Biochemist: What surface does the binder cover on this MEDS domain-containing protein from a Nitrososphaerota archaeon?

The target sequence is MDPIEFVDNISSKQHILQVITNENEAKQVQFRFIGNGLLKQEHCIYMTHESPEKIKQEMIENGIDVEKFTNNSLLKIYKVPDILKDPDGPLEGFKKMFADMTAGPPPQRIVGRSINDISTENGMAAQIEIEKYAHSVFDSLDSSILCCYDFLHQRPAQNNALFMRLCDCHHNVIMSMMSGSFAFNLHGAK

The starting design, a 63-residue minibinder, is MTEEEIKEEELRSLIEALERQEEREEESGSEDDRKAREQTKRVLLRILAVMMELDEALFEKEQ

Structure prediction before any mutation:
Amino acid sequence: MDPIEFVDNISSKQHILQVITNENEAKQVQFRFIGNGLLKQEHCIYMTHESPEKIKQEMIENGIDVEKFTNNSLLKIYKVPDILKDPDGPLEGFKKMFADMTAGPPPQRIVGRSINDISTENGMAAQIEIEKYAHSVFDSLDSSILCCYDFLHQRPAQNNALFMRLCDCHHNVIMSMMSGSFAFNLHGAK
Amino acid sequence: MTEEEIKEEELRSLIEALERQEEREEESGSEDDRKAREQTKRVLLRILAVMMELDEALFEKEQ
Repeated sequence: MDPIEFVDNISSKQHILQVITNENEAKQVQFRFIGNGLLKQEHCIYMTHESPEKIKQEMIENGIDVEKFTNNSLLKIYKVPDILKDPDGPLEGFKKMFADMTAGPPPQRIVGRSINDISTENGMAAQIEIEKYAHSVFDSLDSSILCCYDFLHQRPAQNNALFMRLCDCHHNVIMSMMSGSFAFNLHGAK
Repeated sequence: MTEEEIKEEELRSLIEALERQEEREEESGSEDDRKAREQTKRVLLRILAVMMELDEALFEKEQ
């Protein structure tokens, strides 16, 4: 299925894996997912490890009325803290961040990734632990979550093993890649 | 056929196989959901491998 068609037809909350080698096509999917949420009056959160102003500019260029939706509290561009440096460990750091980030009313849409540098074994292990936790409690959340992984420029550690583990903790996969794009339901992944 | 054309045809065939597997799972509601998930993941891993080879070649050409 085409990724844009997929995000336009989400009928219930989903935990979505995005595999990226084409950043521009990936962002079109991410911003469409956010835009759909804003039109439905959902609280939308775009997680960034960079300057929120850079993401704001990119959203504007892609037709999102960022000022309007920020002023009415539907859109939040969230600067992710350094979870790996949390003194209670990365999972507790994630739980603290997630509570702060999602303090607003449900339903919510979340785009991003909690650990910035997944090219290291430590960073990747922390991200996998967070993904497993989020999926294990997903039924208690009122959120759809789009988890973004750049396999070309950020080169996660142990790509094949990573991909298989990520499939175990997501409902759907989107391939946003230079050689082609598609979405697929992983069915039965919990 | 070039190496790239062979991989592109393989990718198309893998995606078609993935789509047929999705159709069967929707129809059956099978108690074999674990087997279906494992088969789906293996096909997806092969798709990822082919796409990464194609994309790395494309990325190098653009350098």

Structural biologist: It covers a largely hydrophobic patch, formed by the target's strand residues Met175, Met177, Phe182 and Phe184 and a neighbouring helix carrying Phe163 and Met164. Loops around Thr21, Ser179 and His187 line the edges. The binder's second helix makes most of the contacts, with help from the first. All structures and binding outcomes here are computed predictions, not measurements.

Biochemist: What happens with the binder swaps Leu44Lys and Glu56Asp?

Structural biologist: Predicted binding is greatly reduced. Leu44 packs against the target's Phe163, Val173 and Phe182, whereas lysine lies against Phe184 and hydrogen-bonds to the Asn185 backbone. Asp56 gains a salt bridge to the target's Arg155, and the pose shifts. Putting a charge in a greasy site is the likely cost, though the swaps aren't separated.

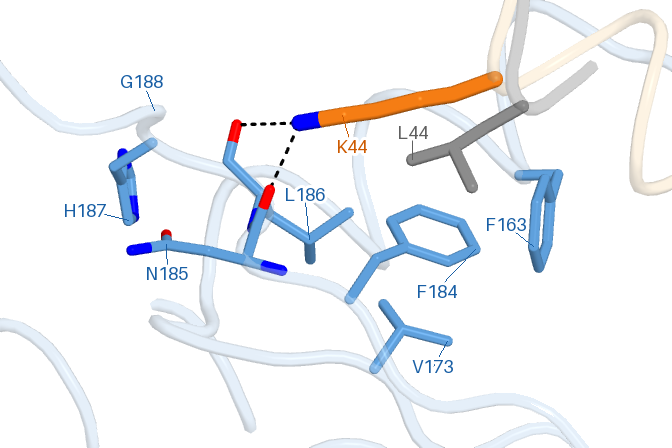
Leu44Lys near the target's Phe163, Val173 and Phe184, with the old side chain gray, the new one orange and target residues blue. The close-ups each come from a single predicted structure, whose polar contacts are dashed; only those that persist from model to model count as bonds in the text.

Biochemist: And Met52Gln with Leu58Met?

Structural biologist: This pair is expected to reduce affinity sharply. In the working design, still the starting sequence, Met52 sits against the target's Thr21, Phe151 and Met177, and Leu58 against Met178. The variant cannot be placed reliably on the target, so there are no new contacts to explain the loss.

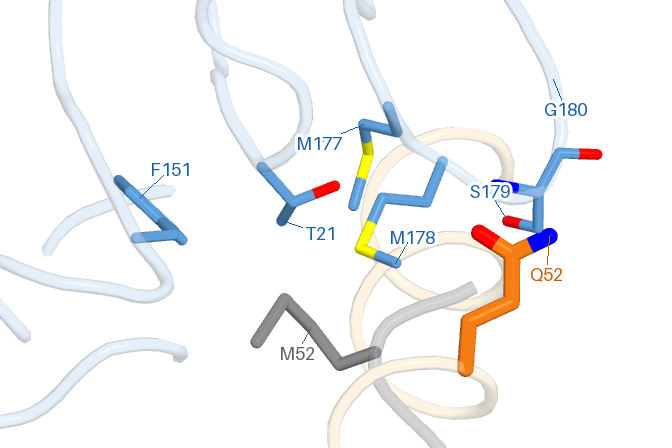
Met52Gln laid onto the earlier design's pose, near the target's Thr21, Phe151 and Met177.

Biochemist: How does Asp55Lys fare?

Structural biologist: Predicted binding falls steeply, and no trustworthy pose emerges. Asp55 hydrogen-bonds to the target's Thr21 and Ser179 and to the backbone of Met178 and Ser179. A short carboxylate can accept bonds from hydroxyls and backbone amides. Lysine is a long, positive donor and presumably cannot take over that role.

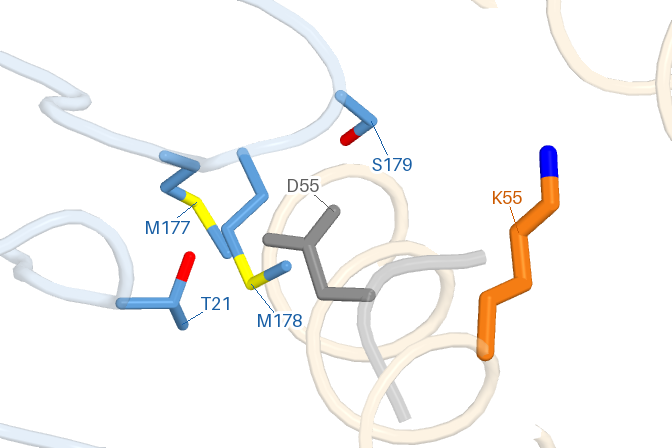
Asp55Lys laid onto the earlier design's pose, beside the target's Thr21, Met178 and Ser179.

Biochemist: What about Leu44Tyr?

Structural biologist: Predicted binding is reduced. Tyrosine keeps the target's Phe163 but trades Val173 and Phe182 for Cys167, Phe184 and Leu186, adding a hydrogen bond to the His187 backbone. The binder's Leu48 also loses the target's Met175. I infer that the bigger ring disturbs packing more than its new bond can repay.

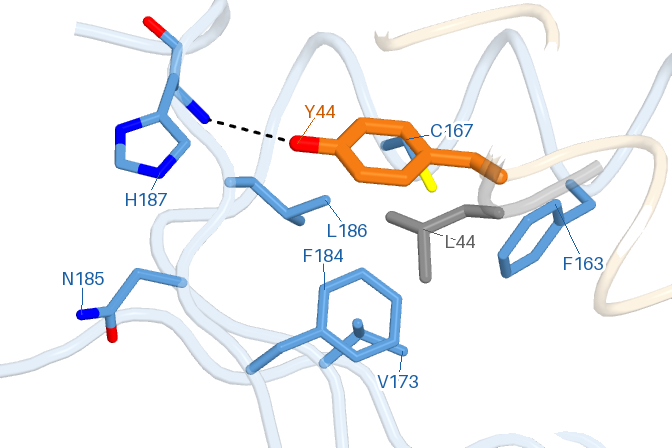
Leu44Tyr among the target's Phe163, Cys167, Phe184, Leu186 and His187.

Biochemist: And Leu44Phe together with Leu54Gln?

Structural biologist: A large drop in affinity is expected. Phe44 packs only on the target's Phe184, giving up leucine's partners, and the binder's Leu18 loses its own contact with Phe184. Gln54 no longer holds Leu54's contact with the target's Ser179. Either swap could be responsible, but the lysine, tyrosine and phenylalanine variants together suggest that position 44 needs leucine's shape as well as its hydrophobicity.

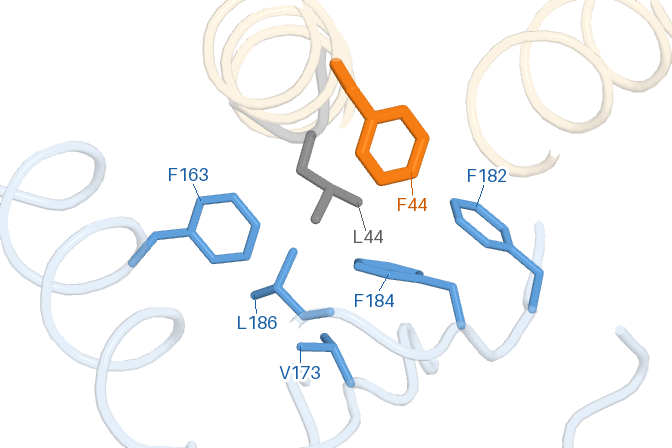
Leu44Phe with the target's Phe163, Val173, Phe182 and Phe184.

Biochemist: What do Leu11Trp and Leu54Ile do?

Structural biologist: They leave predicted binding essentially unchanged. Leu11, on the first helix, only grazes the target's Ser179, while tryptophan reaches Gly180 and Phe182. Ile54 rests on Ser179 as leucine does. This edge seems to have room for bulk without rewarding it.

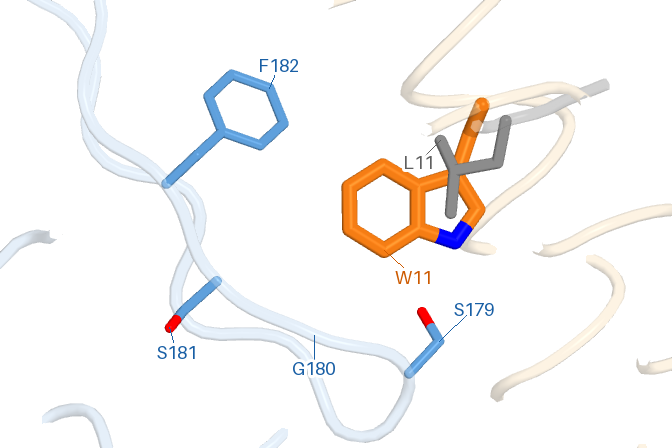
Leu11Trp beside the target's Ser179, Gly180 and Phe182.

Biochemist: How about Leu11Pro and Phe59Pro?

Structural biologist: These are expected to reduce affinity. Phe59 lies against the target's Leu152 and His153, but neither proline keeps a stable contact, and the pose moves. Proline lacks the amide hydrogen that a helix uses, so distortion of either helix may add to the lost aromatic packing.

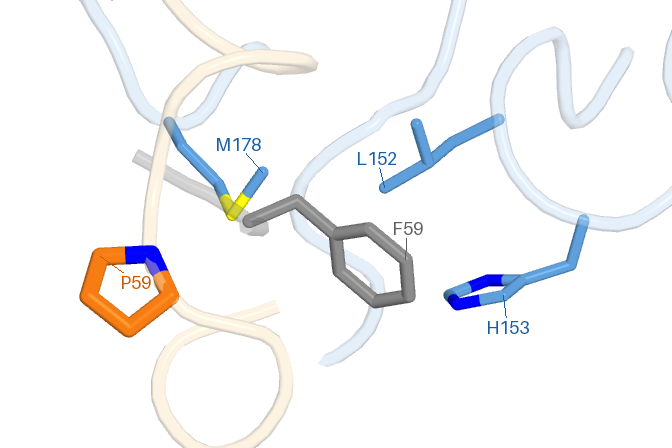
Phe59Pro near the target's Leu152, His153 and Met178.

Biochemist: What comes of Leu18Arg with Arg37Tyr?

Structural biologist: Predicted binding stays about level. Arg18 keeps leucine's packing on the target's Phe184 and adds a hydrogen bond to the Asn185 backbone. Tyr37 exchanges arginine's bond to the Gly188 backbone for bonds to Cys167 and Asp168, and packs on Leu186, Gly188 and Ala189. At this rim, new bonds may simply replace ones that water would supply.

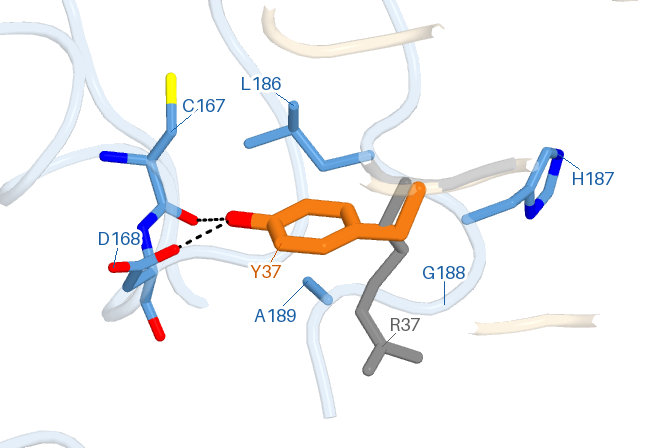
Arg37Tyr near the target's Cys167, Asp168, Leu186 and Gly188.

Biochemist: And Glu8Arg, early in the first helix?

Structural biologist: Predicted binding is improved, and this variant becomes the working design. Glu8 has no lasting contact with the target, and arginine only brushes Ser179, which hardly explains the gain. Replacing a negative charge in this glutamate-rich stretch might help the helix or the overall electrostatics.

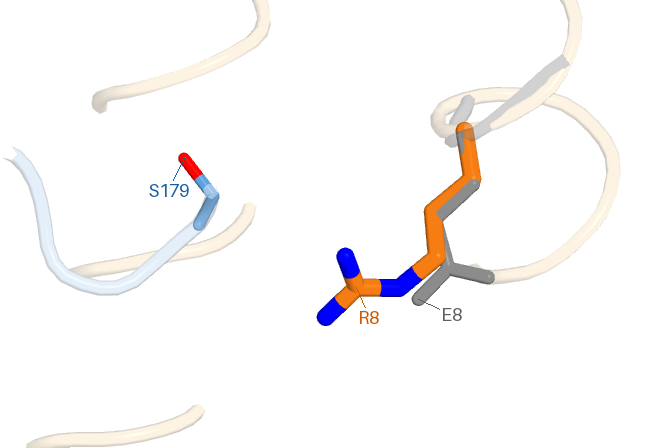
Glu8Arg beside the target's Ser179.

Biochemist: With Arg8 in place, what do Glu22Gln and Glu26Tyr do?

Structural biologist: The pair is expected to enhance affinity, so both join the working design. Glu22 packs on the target's Phe184, whereas Gln22 hydrogen-bonds to the Asn185 backbone. Position 26 stays clear of the target before and after. The binder's Ile15 and Ile47 gain contact with Phe184, while Thr40 loses it and Ile47 leaves Phe182. A neutral amide may suit this strand edge better than a charge, but neither swap can take the credit alone.

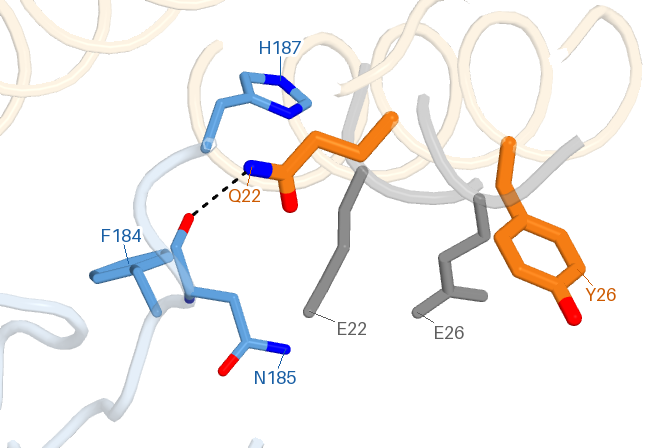
Glu22Gln and Glu26Tyr, with the target's Phe184, Asn185 and His187.

Biochemist: What about adding Glu9Ile and Leu58Met?

Structural biologist: There is no real change in predicted binding. Neither residue at position 9 engages the target. Met58 keeps leucine's contact with the target's Met178 and also reaches Ser179, while Met175 passes from the binder's Leu48 to Ile47. That looks like an even exchange of packing.

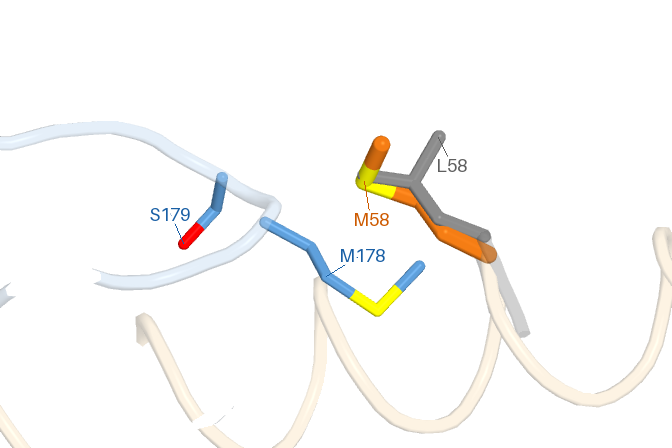
Leu58Met next to the target's Met178 and Ser179.

Biochemist: And Arg37Lys?

Structural biologist: Predicted affinity holds steady. In the current working design Arg37 rests against the target's His187, and lysine does the same, with the binder's Glu31 joining in. Both side chains are long and positive, so they are probably interchangeable here.

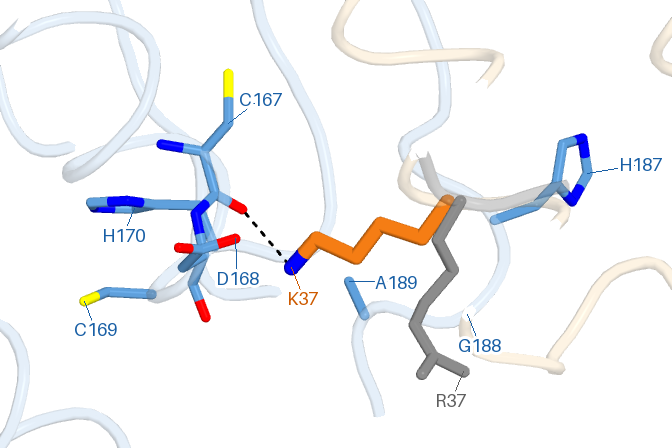
Arg37Lys near the target's Asp168, His187 and Gly188.

Biochemist: What does Leu58Met do by itself?

Structural biologist: It makes little difference to predicted binding. Methionine covers the target's Met178 as leucine does, and the binder's Gln22 picks up His187. This points toward Met52Gln as the trouble in their earlier pairing, although the working design has changed since then.

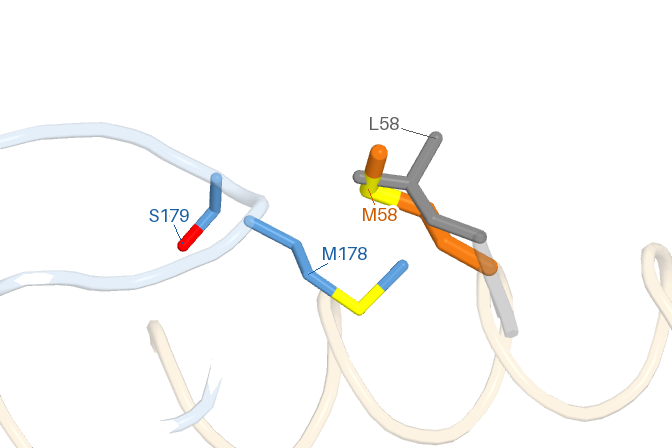
Leu58Met with the target's Met178 and Ser179.

Biochemist: How does Ala36Tyr, on the second helix, turn out?

Structural biologist: Predicted binding is much the same. Neither alanine nor tyrosine makes a persistent contact with the target, so the added ring apparently has nothing to work against.

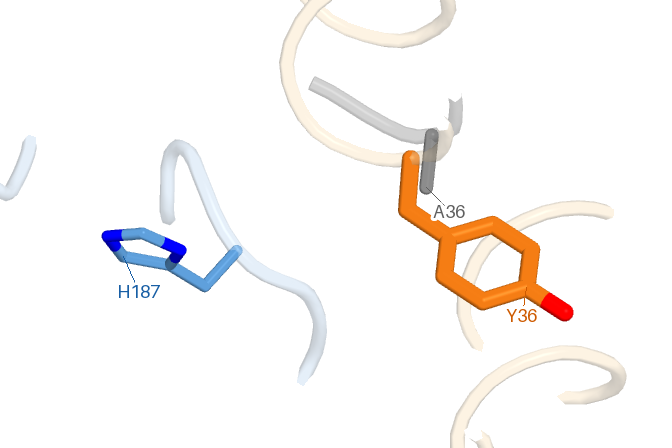
Ala36Tyr, with the target's His187.

Biochemist: And Met51Phe combined with Met52Gln?

Structural biologist: Predicted affinity is about unchanged. Phe51 keeps methionine's contacts with the target's Met175, Met177 and Gly180, exchanging Phe182 for Ser179. Gln52 leaves Thr21, Phe151 and Met177 to pack on Pro156 and hydrogen-bond to Asn159 and Asn160. The binder's Leu44 and Ile47 also gain the target's Met175. Glutamine is therefore tolerated at 52 in this setting, perhaps because of Phe51 or the swaps already adopted.

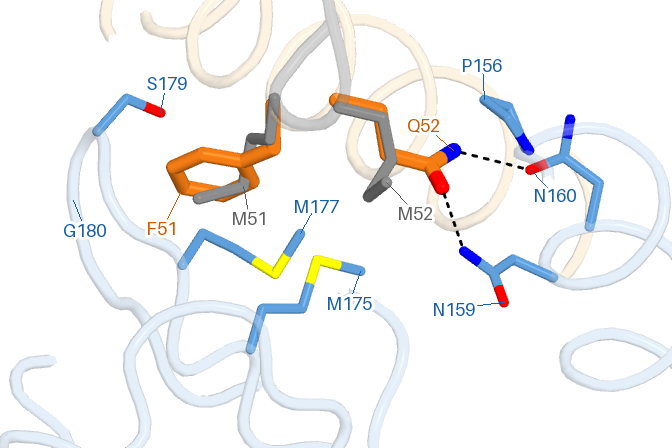
Met51Phe and Met52Gln among the target's Pro156, Asn159, Asn160, Met175 and Met177.

Biochemist: Which design comes out best overall?

Structural biologist: The one carrying Glu8Arg, Glu22Gln and Glu26Tyr. Its predicted binding is improved over the start, and its interface is modelled confidently, with Arg8 now hydrogen-bonding to the target's Ser179 backbone.

Its sequence is MTEEEIKREELRSLIEALERQQEREYESGSEDDRKAREQTKRVLLRILAVMMELDEALFEKEQ

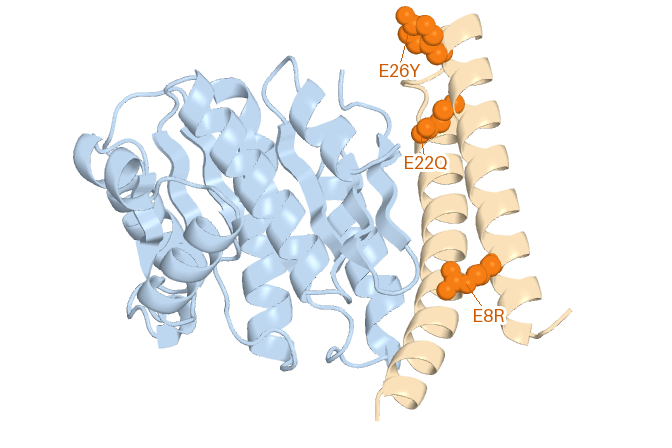
The whole final complex, with the target pale blue, the binder pale orange and the side chains that differ from the start as orange spheres.

Biochemist: So what does this target want from a binder?

Structural biologist: The predictions favor a hydrophobic face with well-placed polar groups around it. Binder positions 44, 48, 51 and 52 cover the target's Phe163, Met175, Met177 and their neighbours, while Ile15, Leu18 and Ile47 cover Phe184. Leucine is preferred at 44, and Asp55 supplies the acceptor for Thr21 and the Ser179 loop. Lys41 pairs with the target's Asp168 and Phe59 packs on Leu152, though neither is swapped alone.

On the first helix, the predictions favor arginine at 8, and glutamine at 22 together with tyrosine at 26, each replacing a glutamate. Positions 36, 37 and 58 accept some variation without predicted gain, and glutamine at 52 depends on its context. The things to avoid are lysine at 55, charged or aromatic side chains at 44, and prolines in the helices.